The target is a phosphopantetheine-binding protein from an unclassified Streptomyces.

Target sequence: MSETLSRGPKAGSTEEVQQLTLEWVAELLEDPQAGPDDNFLDLGGHSMLALQLSQRAKDRFGAEYDIKVLFEGSIAEAGADLAARTTIS

Starting nanobody, numbered sequentially along the chain: DVQLQASGGGSVQAGGSLRLSCVASQNISSMETVGWYRQVPGSQRERVALIRGGRTILAGSVEGRFTISRDNAKNSIYLQMNNLKPEDSAVYYCRAVTLRYYWGQGTQVTVSS

Structure prediction before any mutation:
Amino acid sequence: MSETLSRGPKAGSTEEVQQLTLEWVAELLEDPQAGPDDNFLDLGGHSMLALQLSQRAKDRFGAEYDIKVLFEGSIAEAGADLAARTTIS
Amino acid sequence: DVQLQASGGGSVQAGGSLRLSCVASQNISSMETVGWYRQVPGSQRERVALIRGGRTILAGSVEGRFTISRDNAKNSIYLQMNNLKPEDSAVYYCRAVTLRYYWGQGTQVTVSS
């Protein structure tokens, strides 16, 4: 009766991806107060740092951020967009 | 290599003003985001003010009291701090971002009641 397969952790859940994205942004931009409503460029991000951020996501989740979403939206939106692309169904 | 030299700190009474300056060692006209952070011993650095182009971002606790500006001709970043409160006491660090992060060494601000 125990079905552990349906309860295993999903790679790249939205919450997990968003939380790790915040931690990575805070580390890469040296801003420990980076928050979900902040914009990556406003905090000092740029294309080289975006590449580093995407490499972390690729290593962990097998996907990269959409750069337009990362540059134009919030950090939370960038994480949610990435999570949607790591969940195939 | 960009070096940032912060100055202008000191001791003031509550309600007073200070102007912090941060001078870069080379032309930083291409710097996108510049700003100020502060740190009290035992706490993480706290964002105070950032400026990117014409857009500024201020911590809620300093809105209406602090103003950030930059003067690219002087390679300088400024923080005007008005109506200072004891809770503003901290070491203030300037920060500039190009392809790398550059931090100043910090300048102490002490506000007595």

All structures and binding outcomes here are computed predictions, with no experimental measurements behind them.

The first mutant carries T33S in the binder's CDR1, where Thr33 hydrogen-bonds to the backbone of target Leu41 and rests against target Gly44. Predicted binding deteriorates relative to the starting design, which remains the baseline. The mutant has no reliably modelled pose. Serine keeps the hydroxyl but lacks threonine's methyl group, which may help fill the space beside the glycine.

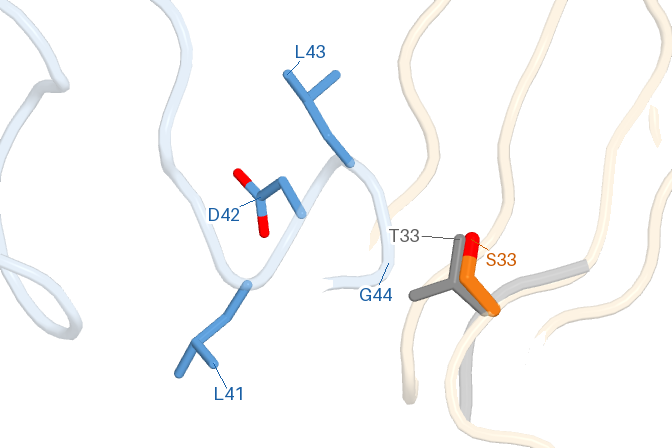
T33S near target Leu41, Asp42, Leu43 and Gly44, with the old side chain in gray, the new one in orange and target residues in blue. Dashes in these pictures mark polar contacts in a single prediction; the description keeps to bonds found in a majority of the models.

Consider next V97L/Y101L in CDR3. Binder Val97 lies against target Gly44, while Tyr101 touches target Leu29, Glu30 and Leu49. The pair is predicted to help binding, and this mutant becomes the baseline. Leu97 keeps Gly44 and reaches Leu49, while Leu101 contacts only Glu30. Leucine may fit position 101 more easily than a ring does, but this comparison cannot separate the two swaps.

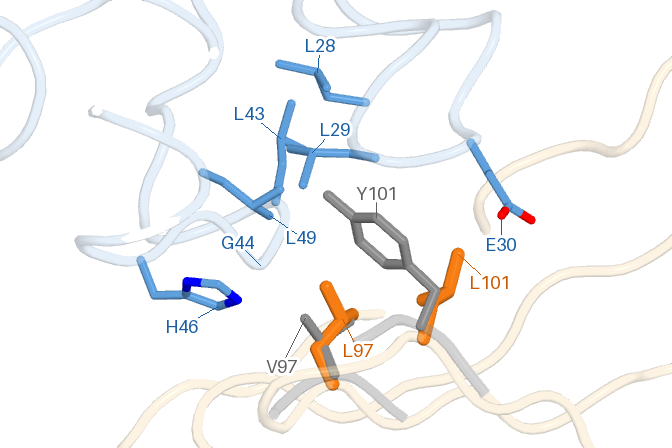
V97L/Y101L with target Leu28, Leu29, Glu30, Leu43, Gly44, His46 and Leu49.

G53K adds a long, charged side chain in CDR2, where binder Gly53 has no lasting contact with the target. Predicted affinity stands below that of the baseline, and the swap is dropped. The lysine finds no steady partner either, and the hydrogen bond to the target's Leu41 backbone passes from binder Thr33 to Arg52. Losing glycine's flexibility may reshape the loop.

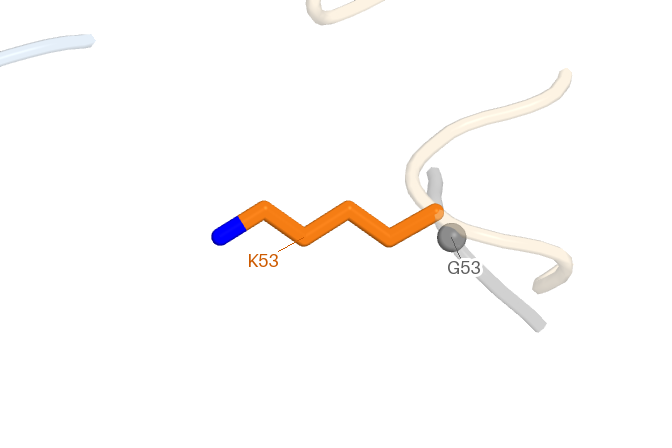
G53K, with no target residue near enough to be drawn.

I57L rearranges the branching of binder Ile57, a CDR2 residue that leans on target Asp42. The modelled interaction is essentially undisturbed, and the baseline keeps isoleucine. Leu57 leaves Asp42 and only grazes target Leu43, suggesting that the exact shape of this side chain matters little.

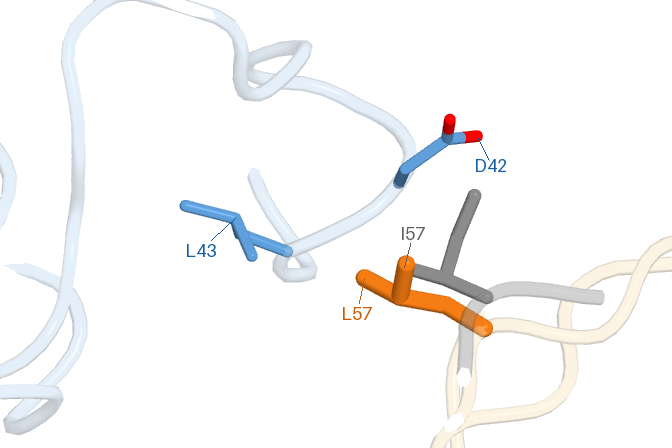
I57L beside target Asp42 and Leu43.

R95S shortens binder Arg95 in CDR3, which hydrogen-bonds to the backbone of target Leu29 and Leu43. The mutant is expected to be far less able to bind and is set aside. No dependable pose emerges. Arginine's guanidinium group can donate hydrogen bonds to separate carbonyl oxygens, here in helical segments of the target, and serine is probably too short to span them.

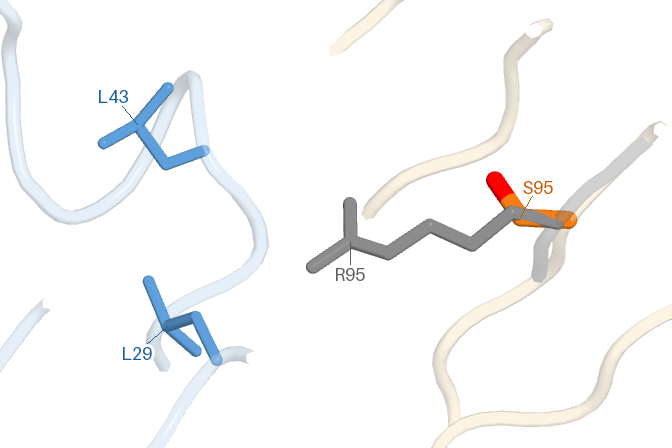
R95S laid onto the baseline pose, with target Leu29 and Leu43.

E32D/L50M alters binder Glu32 in CDR1, which just brushes target Gly45, and Leu50 in CDR2, which sits against target Leu43. Predicted binding deteriorates sharply, so neither swap is kept. The mutant's placement on the target is uncertain. Flexible methionine might spoil a snug fit between the leucines, although the shorter acid at position 32 could also be responsible.

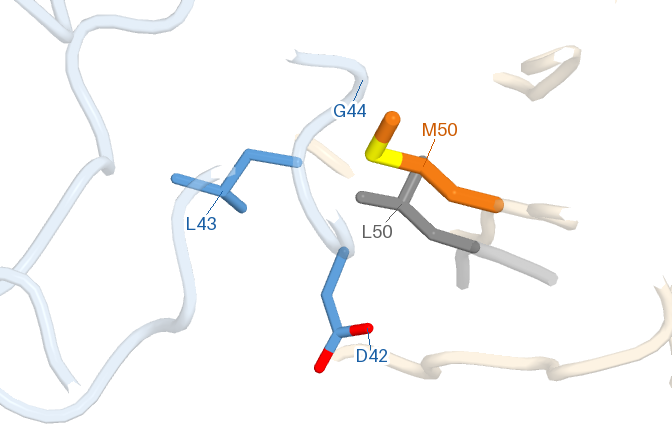
The L50M swap of E32D/L50M, with target Asp42, Leu43 and Gly44.

Now take R95F, which puts an aromatic ring where binder Arg95 bonds to the backbone of target Leu29 and Leu43. It is predicted to hurt binding greatly and is discarded. Again there is no trustworthy pose. Phenylalanine offers bulk but no side-chain hydrogen-bond donor, so size alone apparently cannot replace arginine.

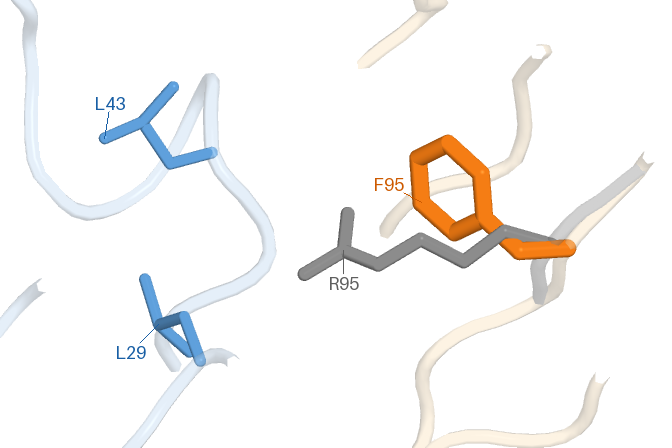
R95F superimposed on the baseline pose, with target Leu29 and Leu43.

L50Y enlarges the binder leucine that meets target Leu43. Computed affinity stands far below that of the baseline, and Leu50 stays. The model cannot place this mutant with confidence. A rigid ring with a polar tip may fit poorly where a compact aliphatic side chain sat.

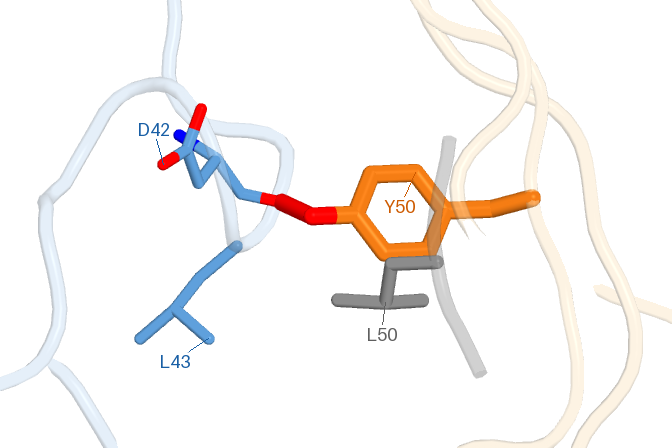
L50Y next to target Asp42 and Leu43.

R52F replaces binder Arg52 in CDR2, which lies along target Leu41 and forms a salt bridge with target Asp42. The predicted interaction is severely undermined, and the baseline is unchanged. No convincing pose is found. Phenylalanine could in principle contact a leucine, but it has no charge to offer the aspartate, a likely reason for the loss.

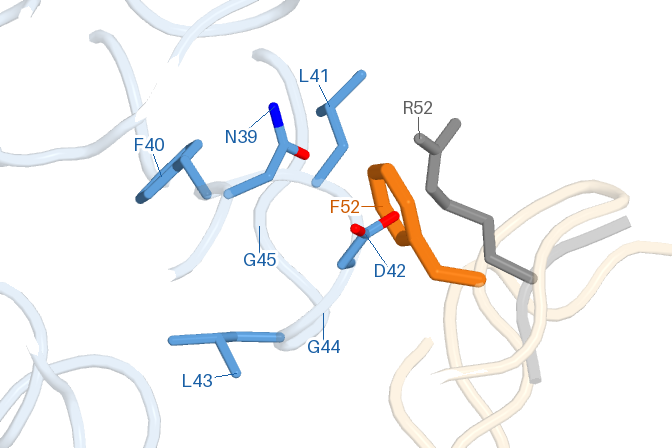
R52F laid onto the baseline pose, with target residues Asn39 through Gly45.

T98D introduces an acid in CDR3, where binder Thr98 uses its backbone to hydrogen-bond to target His46. The mutant is expected to be better able to bind and becomes the baseline, now V97L/T98D/Y101L. Asp98 makes the same backbone bond and gains no new partner, so the contacts do not explain the improvement.

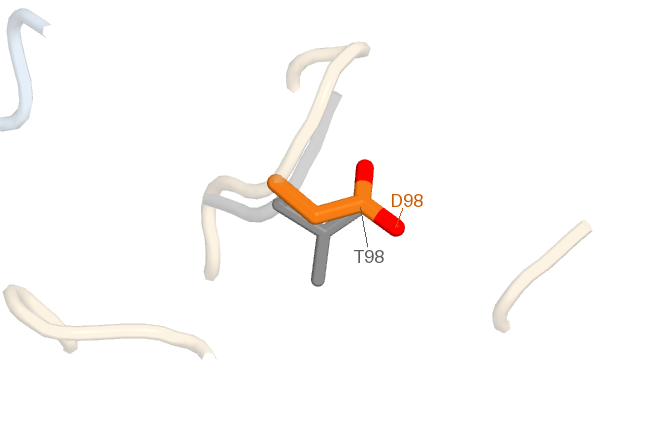
T98D, with no target residue close enough to appear.

T33S returns on this new baseline, where binder Thr33 still bonds to the backbone of target Leu41 and touches Gly44. Predicted binding deteriorates steeply, and threonine is retained. Ser33 loses that bond and scarcely reaches Gly44. Binder Arg52 picks up the Leu41 backbone but gives up its salt bridge with target Asp42. New contacts from binder Glu32 to target His46 and binder Leu99 to target Met48 evidently do not compensate. Threonine's methyl group may help hold this region in register.

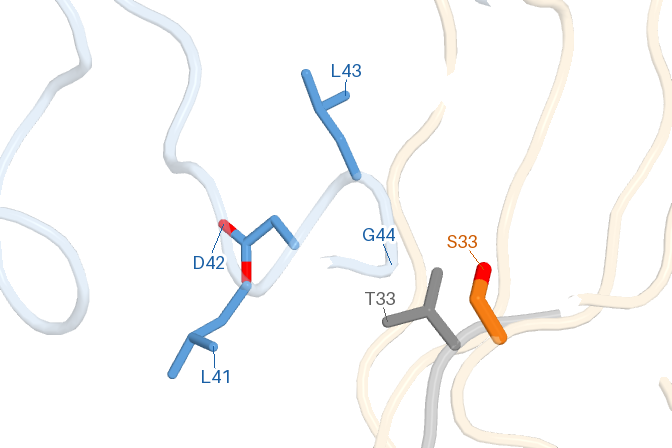
T33S on the updated baseline, with target Leu41, Asp42, Leu43 and Gly44.

Turn to R95K, which preserves the positive charge of the binder arginine linking the backbone of target Leu29 and Leu43. It is predicted to hurt binding, though less than serine or phenylalanine did on the earlier baseline, and is not adopted. Lys95 bonds to Leu29 alone, and the bond to the target's Leu41 backbone shifts from binder Thr33 to Arg52. Lysine's amino group seems only a partial substitute for the broad guanidinium.

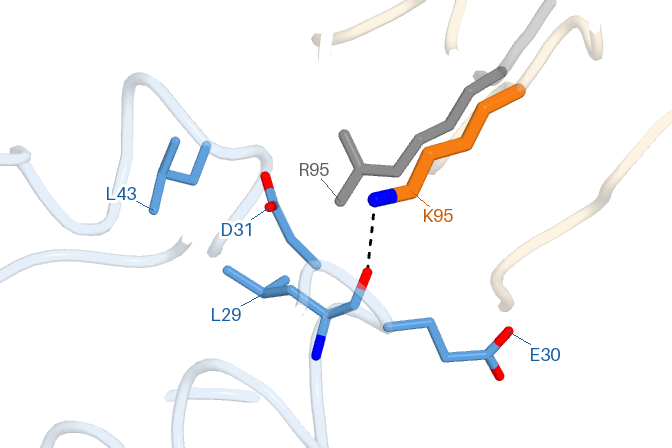
R95K with target Leu29, Glu30, Asp31 and Leu43.

L50P puts proline in place of the binder leucine resting on target Leu43. Predicted affinity stands far below that of the baseline, and the swap is rejected. The pose is unresolved. Proline has less reach and may distort the binder's strand. Together with the tyrosine result, this suggests that the site is selective about shape.

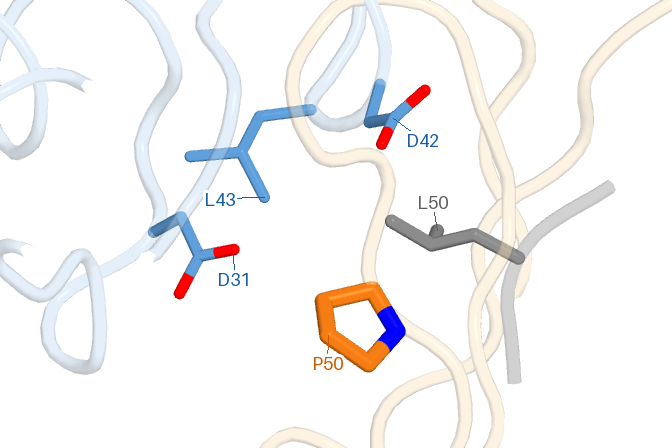
L50P superimposed on the baseline pose, with target Asp31, Asp42 and Leu43.

R52W brings a large indole ring to the position where binder Arg52 contacts target Leu41 and pairs with Asp42. The modelled interaction is badly undermined, so arginine remains. This mutant also lacks a credible pose. Both aromatic replacements remove the charge and add a rigid ring, and either change could be costly beside the aspartate.

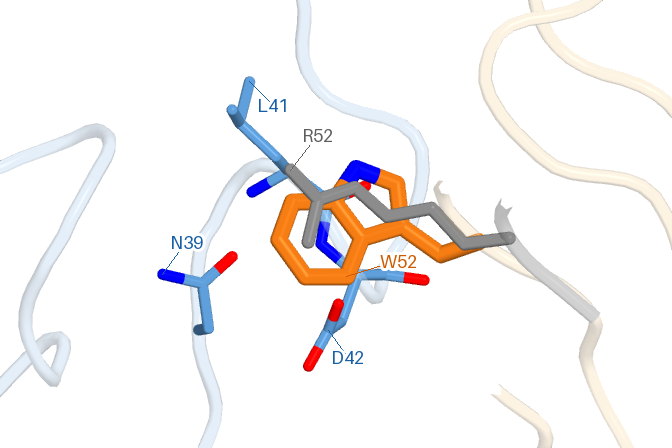
R52W laid onto the baseline pose, with target Asn39, Leu41 and Asp42.

L101F places a ring at binder position 101, where leucine now touches target Leu29 and Glu30. The mutant is expected to be much less able to bind and is not carried forward. Phe101 keeps Leu29 and reaches target Leu49 but leaves Glu30. Binder Arg95 also loses its bond to the target's Leu43 backbone, and framework Glu46 loses contact with target Gln33. The ring may nudge the binder out of its preferred seat, consistent with the earlier gain when Tyr101 was among the residues replaced.

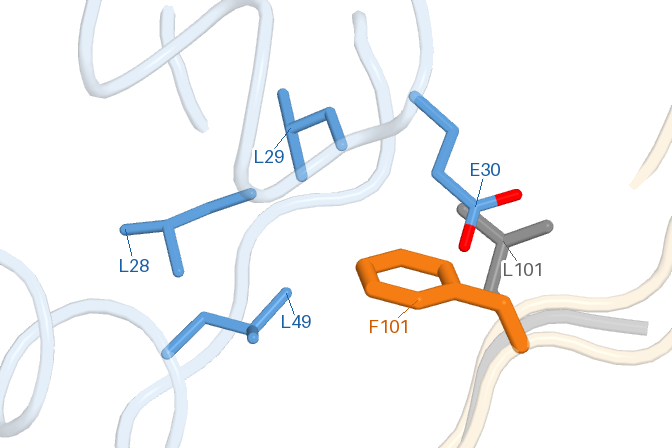
L101F among target Leu28, Leu29, Glu30 and Leu49.

L99V trims binder Leu99, a CDR3 residue that only skims target His46 and Met48. Predicted binding holds about steady, and the baseline keeps leucine. Valine makes the same faint contacts, as might be expected at a tolerant edge of the interface.

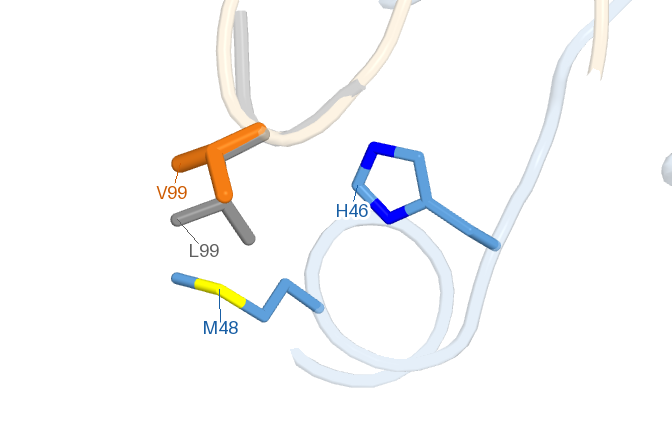
L99V near target His46 and Met48.

Consider L97V, which restores the original valine where binder Leu97 now contacts only target Gly44. It is predicted to help binding and becomes the baseline. Val97 keeps the Gly44 contact, while binder Thr33 loses its bond to the target's Leu41 backbone, so that bond appears dispensable. The contacts give no clear reason for the gain. The reversal does suggest that the earlier benefit of V97L/Y101L came from Y101L, although Asp98 has since changed the context.

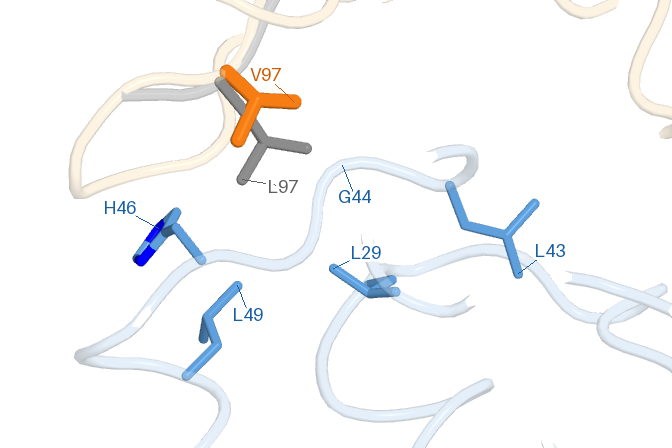
L97V with target Leu29, Leu43, Gly44, His46 and Leu49.

The best design overall is therefore T98D/Y101L, predicted to bind far better than the starting nanobody and modelled with a confident interface.

Final sequence: DVQLQASGGGSVQAGGSLRLSCVASQNISSMETVGWYRQVPGSQRERVALIRGGRTILAGSVEGRFTISRDNAKNSIYLQMNNLKPEDSAVYYCRAVDLRLYWGQGTQVTVSS

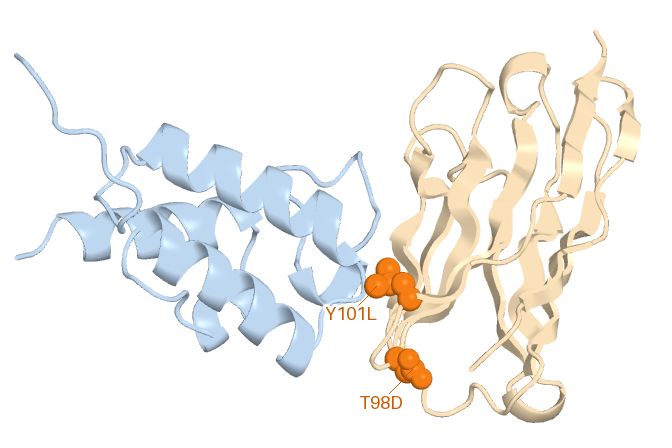
The final complex, with the target in pale blue, the binder in pale orange and side chains that differ from the start as orange spheres.

For this target, the predictions favor arginine at binder position 95, bridging the backbone of target Leu29 and Leu43, and at 52, pairing with target Asp42. They favor leucine at 50 against target Leu43, and the small, branched Thr33 and Val97 against target Gly44. In CDR3 they also prefer Asp98, whose backbone bonds to target His46, and Leu101 beside target Leu29 and Glu30.

Other binder residues meet the target's acids throughout, though no swap tests them. Arg55 pairs with Asp42, and in the framework Arg47 pairs with Asp31 and Asp38, Tyr37 bonds to Asp31, and Trp103 bonds to Glu30.

Binder positions 57 and 99 tolerate the conservative aliphatic swaps tried. The predictions argue against aromatic rings at 50, 52, 95 and 101, proline at 50, serine at 33 or 95, and lysine at 53 or 95. Overall, they favor arginines facing the target's acids and backbone carbonyls, with compact side chains against its leucines and Gly44.